Target: DUF892 family protein from *Bradyrhizobium* (the sequence may be one domain of it).

Target sequence: MKDLQKHLKKLRTDAAECKLISDLATDLEKRELFARLTDHLSVLASEVERAISAKVSQHGDGAIKTVARCSRIGSGFTTAALM

Starting binder: PPALERILRRVEAVMRYLRRMLERFDPGDEPFLRRAREILRDQRELARVVRALARRAARAASPPPQ

A model of the two together, with the target as the first chain:
């Protein structure tokens, strides 16, 4: 999903530019229109980022950590030196 | 794919908002209108990419019998 990462970068850039246009606008109507557009683009960027992150999690970086935790079961006995 | 469909719906909503914004302003405000047109172009490209990804996912789920 490298195409989505490219578009995520564009979304963030476009949102930042819309925010700047809104912040610098002297016309209230233009300010509000670009502020609302900034919000739309920010939400969309969050959704794209979440979709990218879901695919990365499915590729199993956590699987290696889970296996390492299973190996630690024996270490738990050492801590229970009371009995 | 529900995540791709949600993204596509939001892209379409953003494009509708941009089209309405562009219709409200005369061409005399060129600098900010130019930015809005550029963003609309970016949204159309994203919609094409998301539609293509959704079609690939659908084809992978329904292989033809051979």
């Amino acid at each position: 999903m490298k195409d989505l990462q490219k578009h995520l970068k564009k979304l963030r850039t476009d949102a930042a530019e819309c925010k700047l246009i809104s912040d610098l606008a002297t016309d209230l109507e233009k300010r509000e229109l670009f502020a609302r557009l900034t919000d739309h683009l920010s939400v969309l960027a969050s959704e794209v980022e979440r979709a990218i992150s879901a695919k990365v999690s499915q590729h199993g970086d956590g699987a290696i950590k889970t296996v390492a935790r299973c190996s630690r079961i024996g270490s738990g006995f050492t801590t229970a030196a009371l009995m | 794919p529900p995540a791709l469909e949600r993204i596509l719906r939001r892209v379409e909503a953003v494009m509708r908002y941009l089209r309405r914004m562009l219709e409200r302003f005369d061409p005399g405000d060129e600098p900010f209108l130019r930015r809005a047109r550029e963003i609309l172009r970016d949204q159309r490209e994203l919609a094409r990419v998301v539609r293509a990804l959704a079609r690939r996912a659908a084809r992978a789920a329904s292989p033809p019998p051979q």

Every structure and every outcome below was computed, not measured; no experiment has yet tested any of these effects.

## Variant 1: p.Tyr17Gln + p.Phe25Met

The starting binder was the current lead. Tyr17, on its first helix, touched target Arg36, Leu37 and His40, and its side chain hydrogen-bonded to the backbone of target Leu33. Phe25, in the loop between the helices, lay against target Glu29 and Leu33.

By the model, the pair was about as likely to bind as the lead, which stayed unchanged. Gln17 kept all of Tyr17's contacts, and Met25 moved to target Phe34. Gln can hydrogen-bond as Tyr does, which may be why little changed.

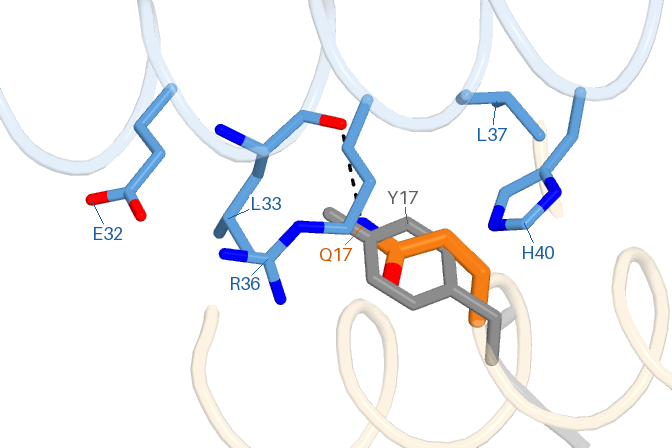
Close-up of p.Tyr17Gln, old side chain gray, new one orange, with target Glu32, Leu33, Arg36, Leu37 and His40 in blue. Dashes in these pictures mark polar contacts in a single prediction; the description keeps to bonds found in a majority of the models.

## Variant 2: p.Ala36Leu + p.Glu45Asp

Both positions are on the second helix. Ala36 only grazed target Phe34; Glu45 touched target His7 and formed a salt bridge with target Lys10.

No real change was expected in binding, and neither replacement was kept. Leu36 gained a firmer hold on Phe34, while Asp45 lost the salt bridge, probably because its side chain is shorter. A gain and a loss may have cancelled out.

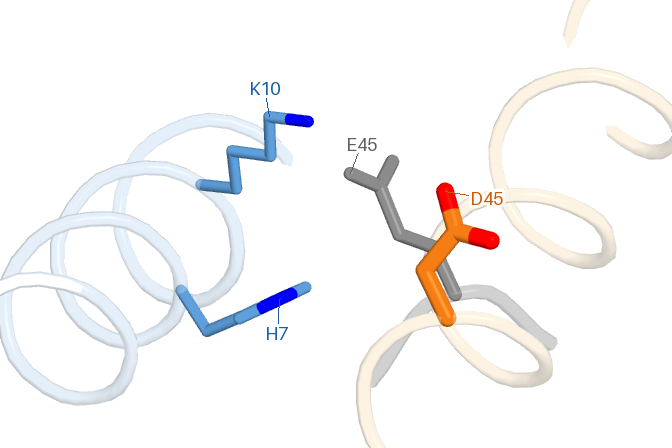
Close-up of p.Glu45Asp with target His7 and Lys10.

## Variant 3: p.Tyr17Phe + p.Phe32Val

Tyr17 held the contacts described above. Phe32, near the start of the second helix, covered target Lys30 and Phe34.

The model rated this variant level with the current lead, which was retained. Phe17 lost the hydrogen bond but kept its neighbors and added Leu33; Val32 kept only Phe34. The aromatic ring at 17 may have supplied enough nonpolar contact without the hydroxyl.

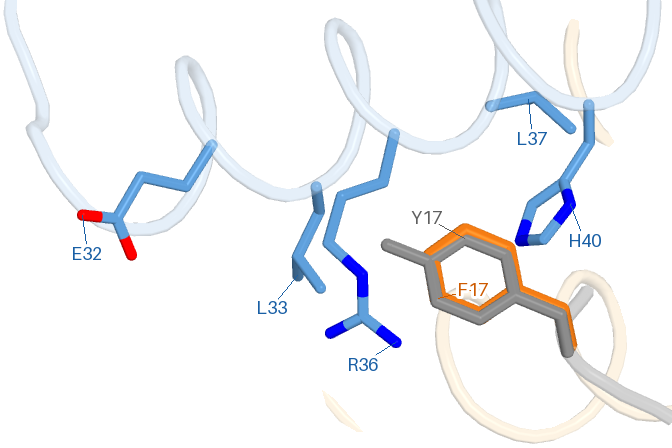
Close-up of p.Tyr17Phe with target Glu32, Leu33, Arg36, Leu37 and His40.

## Variant 4: p.Ile7Glu + p.Val14Phe

On the first helix, Ile7 sat against target Glu47 and Val48, and Val14 against target His40.

The pair was expected to hurt badly, and the lead stood. The model could not settle on a trustworthy arrangement, so there are no new contacts to read. Glu7 would have put a negative charge where Ile7 had met Glu47, a likely source of repulsion, though the larger Phe14 may have contributed.

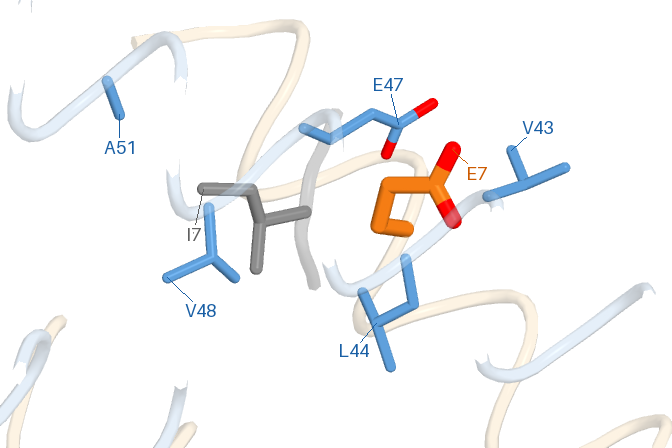
Close-up of p.Ile7Glu, the variant laid onto the earlier design's pose, with target Val43, Leu44, Glu47, Val48 and Ala51.

## Variant 5: p.Leu18Lys + p.Arg24Tyr

Leu18 rested on target Leu37. Arg24, near the end of the first helix, formed a salt bridge with target Glu29.

This variant was less likely to bind, by the model, and was dropped. Lys18 hardly met Leu37, and Tyr24 turned to Leu33 in place of Glu29. Tyr17's hydrogen bond also disappeared. A charged side chain facing Leu37 and a lost charge pair are both plausible causes, and the test cannot separate them.

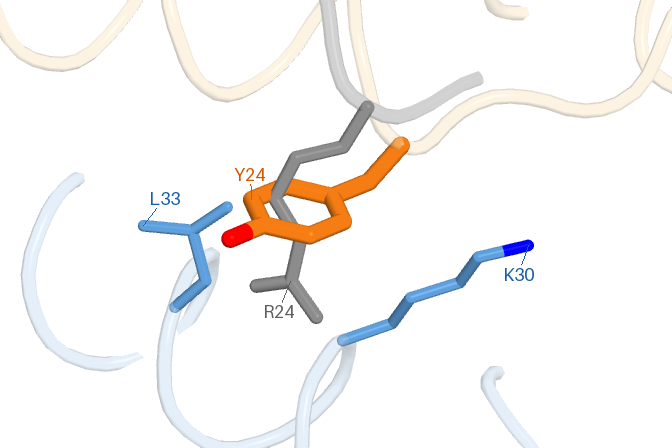
Close-up of p.Arg24Tyr, the old binder laid onto the new pose, with target Lys30 and Leu33.

## Variant 6: p.Tyr17Asn + p.Leu46Met

Tyr17 was replaced again, this time together with Leu46, a second-helix residue set among target His7, Leu11 and Leu44.

The combination was expected to hurt, and the current lead was kept. Asn17 made only marginal contact with Arg36, Leu37 and His40 and lost the hydrogen bond; Met46 let go of Leu44. Asn's short side chain probably reached too little of the target, but Met46 may share the blame.

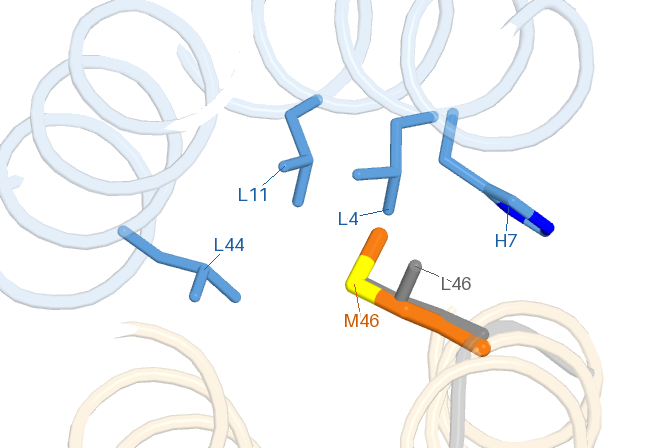
Close-up of p.Leu46Met with target Leu4, His7, Leu11 and Leu44.

## Variant 7: p.Tyr17Gln + p.Leu46His

Gln returned at position 17, now joined by a polar replacement for Leu46, whose neighbors were target His7, Leu11 and Leu44.

Binding was predicted to become much less likely, and the lead was unchanged. His46 found Lys10 and Leu11 and hydrogen-bonded to Asp14, but Gln17 now grazed only Arg36. Since Gln17 had cost little beside Met25, suspicion falls on His46, probably because a polar ring suits this largely nonpolar spot poorly.

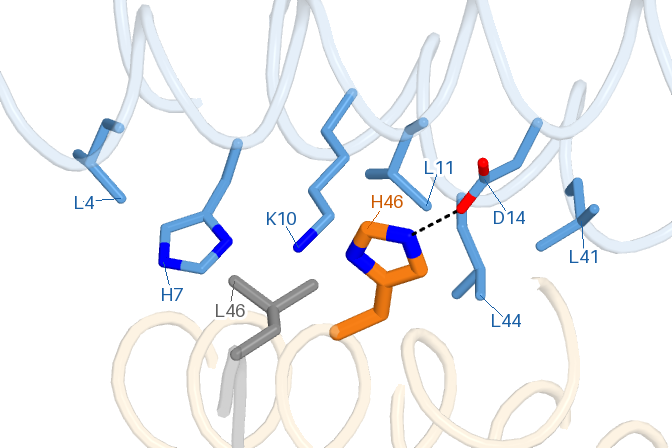
Close-up of p.Leu46His with target Leu4, His7, Lys10, Leu11, Asp14, Leu41 and Leu44.

## Variant 8: p.Pro1Ser + p.Glu38Arg

Pro1, at the binder's first position, and Glu38, on the second helix, had no steady contact with the target.

The pair was expected to help, and it became the current lead, carrying Ser1 and Arg38 forward. Neither new residue made a steady contact in this model. Elsewhere, Val49 reached target Asp3 and Leu46 lost Leu11. These contacts do not explain the gain.

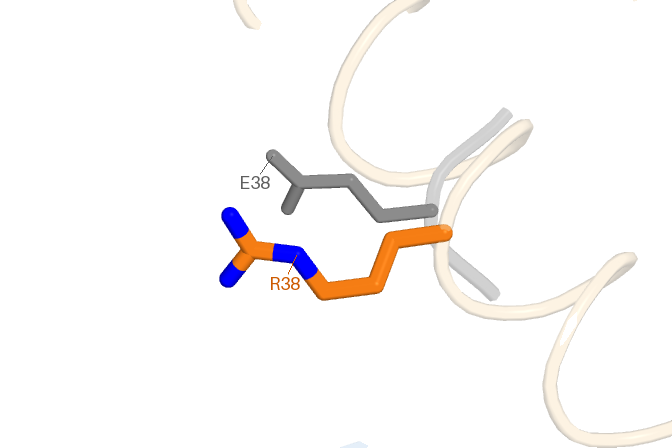
Close-up of p.Glu38Arg, with no target residue close enough to be drawn.

## Variant 9: p.Val11Lys + p.Leu53Arg

Val11 lay against target Leu44, in the middle of the first helix's contact face. Leu53, late in the second helix, touched target Leu4.

The model judged this far less likely to bind, so both replacements were discarded. Lys11 still touched Leu44 and added His7; Arg53 kept Leu4 but came close to target Lys55. Repulsion between those two positive charges is one likely cost, with Lys11's charge beside Leu44 another possibility.

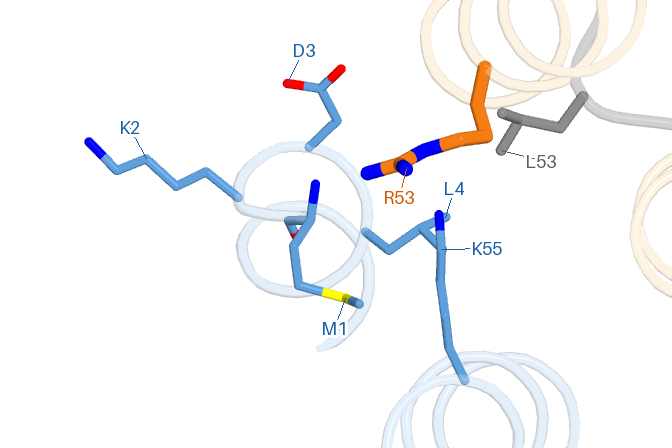
Close-up of p.Leu53Arg with target Met1, Lys2, Asp3, Leu4 and Lys55.

## Variant 10: p.Phe32Tyr + p.Asp42Arg

In the current lead, Phe32 covered target Ile21, Lys30 and Phe34. Asp42, on the second helix, paired with target Lys10 but also sat near the like charge of target Asp14.

The variant was more likely to bind, by the model, and became the current lead with Tyr32 and Arg42 added. Tyr32 kept all three neighbors. Arg42 formed a salt bridge with Asp14 while still touching Lys10. Turning a repulsion into an attraction probably helped, though Tyr32's share is unknown.

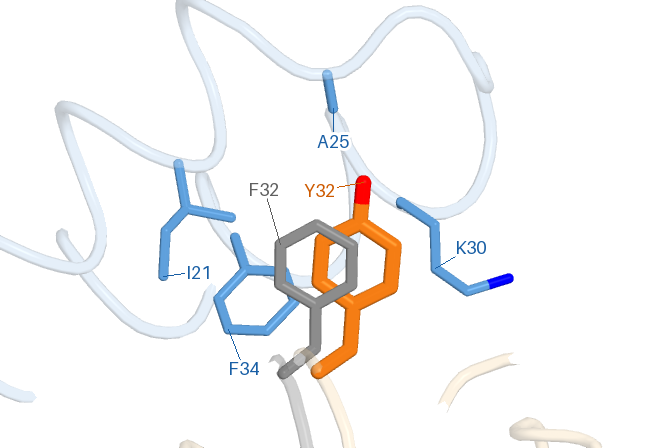
Close-up of p.Phe32Tyr with target Ile21, Ala25, Lys30 and Phe34.

## Variant 11: p.Val14Thr + p.Tyr17Phe

Val14 still rested on target His40, and Tyr17 still held Arg36, Leu37, His40 and the backbone of Leu33.

Little difference was expected, and the lead did not move. Thr14 kept His40 and added a hydrogen bond to it; Phe17 again exchanged its hydrogen bond for contact with Leu33. Thr is close to Val in size, which may explain why it was tolerated.

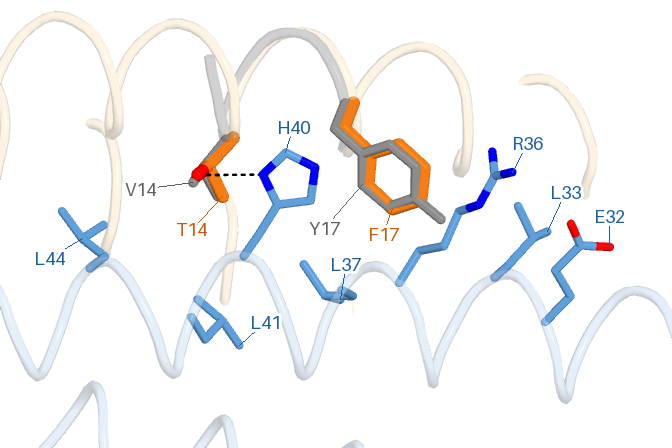
Close-up of p.Val14Thr + p.Tyr17Phe with target Glu32, Leu33, Arg36, Leu37, His40, Leu41 and Leu44.

## Variant 12: p.Tyr17Phe + p.Ala52Arg

Phe was tried at 17 again, with the same old contacts at stake. Ala52, on the second helix, had no steady contact with the target.

By the model, this variant and the current lead were about equally likely to bind, so the lead was retained. Arg52 formed a salt bridge with target Asp3, and Phe17 behaved as before. The new charge pair brought no visible benefit, perhaps because it lay at an exposed site.

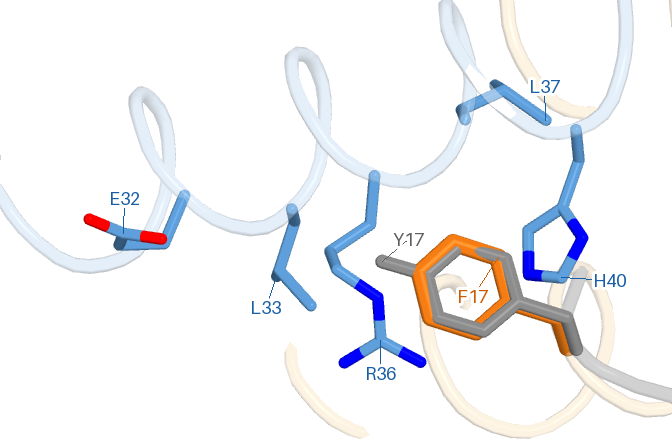
Close-up of p.Tyr17Phe with target Glu32, Leu33, Arg36, Leu37 and His40.

## Variant 13: p.Met21Arg + p.Glu45Met

Met21, on the first helix, nestled among target Leu33, Phe34 and Leu37. In this lead, Glu45 only brushed target His7 and Lys10.

The replacements were expected to hurt and were not kept. Arg21 bonded to target Glu29 but gave up Phe34 and Leu37, while Arg24 lost its own salt bridge with Glu29. One charge pair seems to have displaced another at the expense of nonpolar contact. Met45 barely met His7.

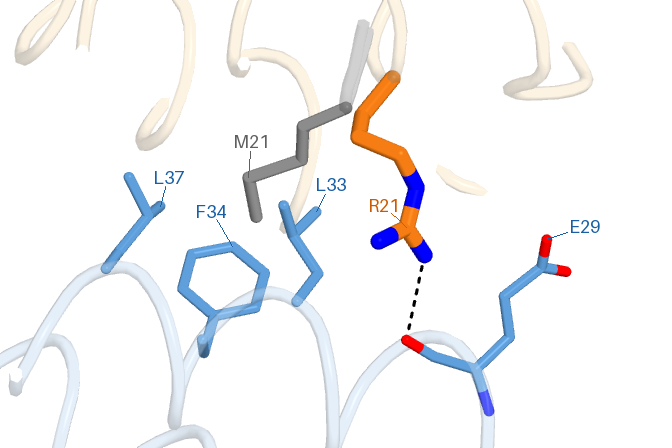
Close-up of p.Met21Arg with target Glu29, Leu33, Phe34 and Leu37.

## Variant 14: p.Val11Ile + p.Tyr17Leu

Val11 touched target Leu44; Tyr17 had its usual contacts and hydrogen bond.

The prediction was essentially level, and the current lead stayed. Ile11 kept Leu44. Leu17 held Arg36 and Leu37 but lost His40 and the hydrogen bond. Both new side chains are nonpolar, which probably preserved enough of the contact.

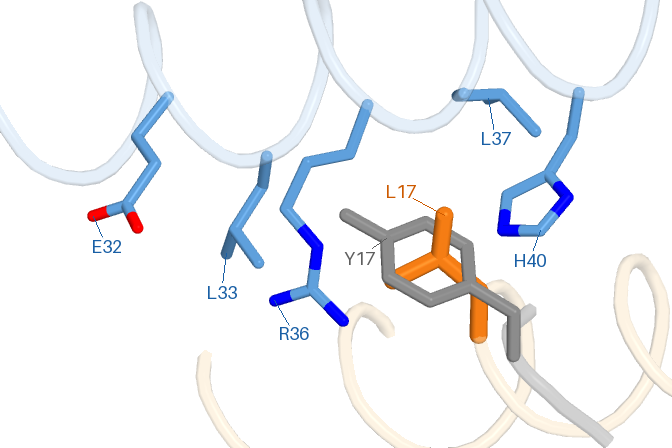
Close-up of p.Tyr17Leu with target Glu32, Leu33, Arg36, Leu37 and His40.

## Variant 15: p.Arg10Val + p.Val14Tyr

Arg10, on the first helix, lay along target Val43, Leu44 and Glu47 and formed a salt bridge with Glu47. Val14 touched target His40.

A severe loss was predicted, leaving the lead in place. Val10 kept only Leu44. Tyr14 held His40 and added Leu37, but Tyr17 lost Leu37 and its hydrogen bond. The missing charge pair and the bulk of Tyr14 are both likely contributors.

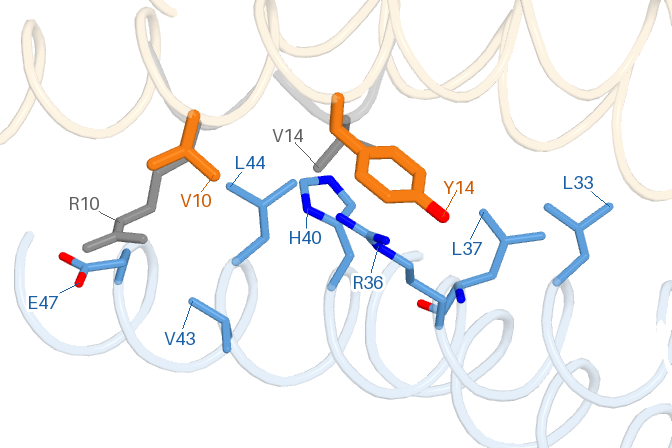
Close-up of p.Arg10Val + p.Val14Tyr with target Leu33, Arg36, Leu37, His40, Val43, Leu44 and Glu47.

## Variant 16: p.Tyr17Phe + p.Arg35Ala

Alongside the familiar change at 17, this variant altered Arg35, a second-helix residue that formed a salt bridge with target Glu17 and touched target Ile21.

The model expected neither help nor harm, and the lead was unchanged. Ala35 made only faint contact with Glu17, Ile21 and Phe34, and the salt bridge was gone. That charge pair may have contributed little overall.

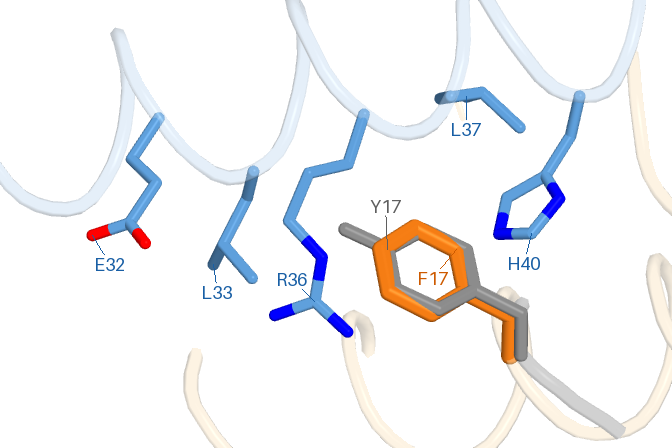
Close-up of p.Tyr17Phe with target Glu32, Leu33, Arg36, Leu37 and His40.

## Variant 17: p.Phe25Glu + p.Val49Asn

In the current lead, loop residue Phe25 covered target Lys30, Leu33 and Phe34. Val49, on the second helix, touched target Asp3.

This variant was less likely to bind, by the model, and was set aside. Glu25 lost steady contact with the target, while Asn49 hydrogen-bonded to target His7. Losing the aromatic side chain from a partly nonpolar patch probably mattered, though Asn49 cannot be cleared.

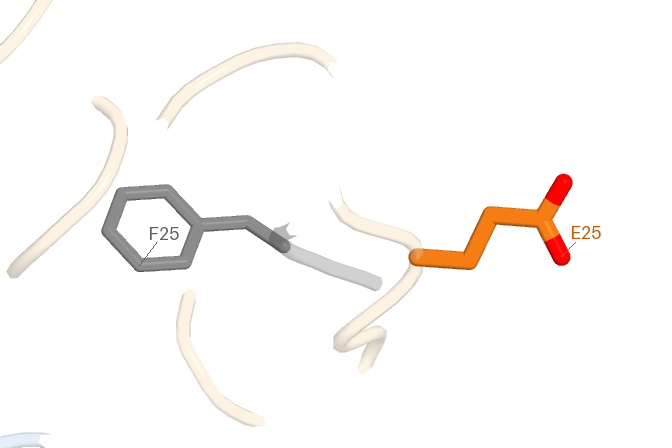
Close-up of p.Phe25Glu, the old binder laid onto the new pose, with no target residue close enough to be drawn.

## Final design

The best design was the lead from variant 10, carrying p.Pro1Ser + p.Phe32Tyr + p.Glu38Arg + p.Asp42Arg. The model considered it much more likely to bind than the starting binder. In its final pose, Arg38 did form a salt bridge with target Glu17.

Final binder: SPALERILRRVEAVMRYLRRMLERFDPGDEPYLRRARRILRRQRELARVVRALARRAARAASPPPQ

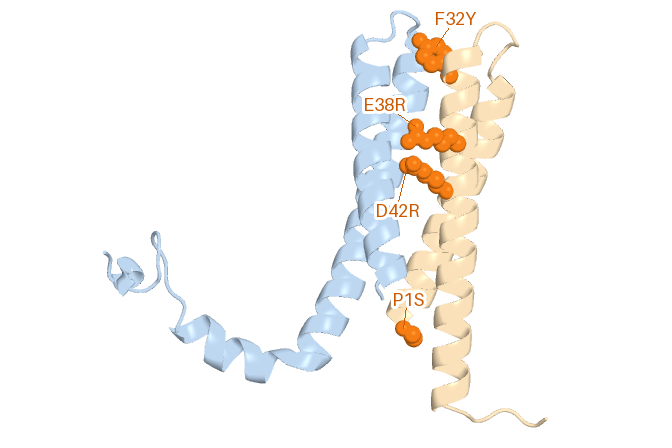
The whole final complex, target pale blue and binder pale orange, with the side chains that differ from the start as orange spheres.

## What this target wants from a binder

The predictions favor a first helix with a nonpolar face. Ile7, Val11, Leu18 and Met21 meet a strip of the target running from Leu33 to Val48. Charged replacements at each of these came with losses, always in company, whereas Ile at 11 was tolerated. At 14, beside target His40, the small Val and Thr did well; Phe and Tyr appeared only in variants that fared very badly, so bulk there is a risk, not a proven fault.

Position 17 is forgiving. Phe was neutral in every pairing, as was Leu in its one test; Gln's result depended on its partner, and Asn appeared only in a weaker variant. The hydrogen bond to Leu33 therefore looks dispensable.

On the second helix, a nonpolar Leu is favored at 46: Met and His both accompanied losses, with His the more suspect. Leu53 suits target Leu4, and a positive charge there risks repulsion from Lys55. An aromatic residue at 32 fits Ile21, Lys30 and Phe34, although Val also passed. In the loop, Phe25 or Met is a safer choice than Glu.

Charge should answer charge. Arg42 opposite Asp14 belonged to a predicted improvement, and Arg10 opposite Glu47 and Arg24 opposite Glu29 are worth keeping. Yet not every salt bridge pays: losing Arg35's, or adding one through Arg52, changed little. The predictions favor protecting the nonpolar contacts first, then removing like-charge clashes.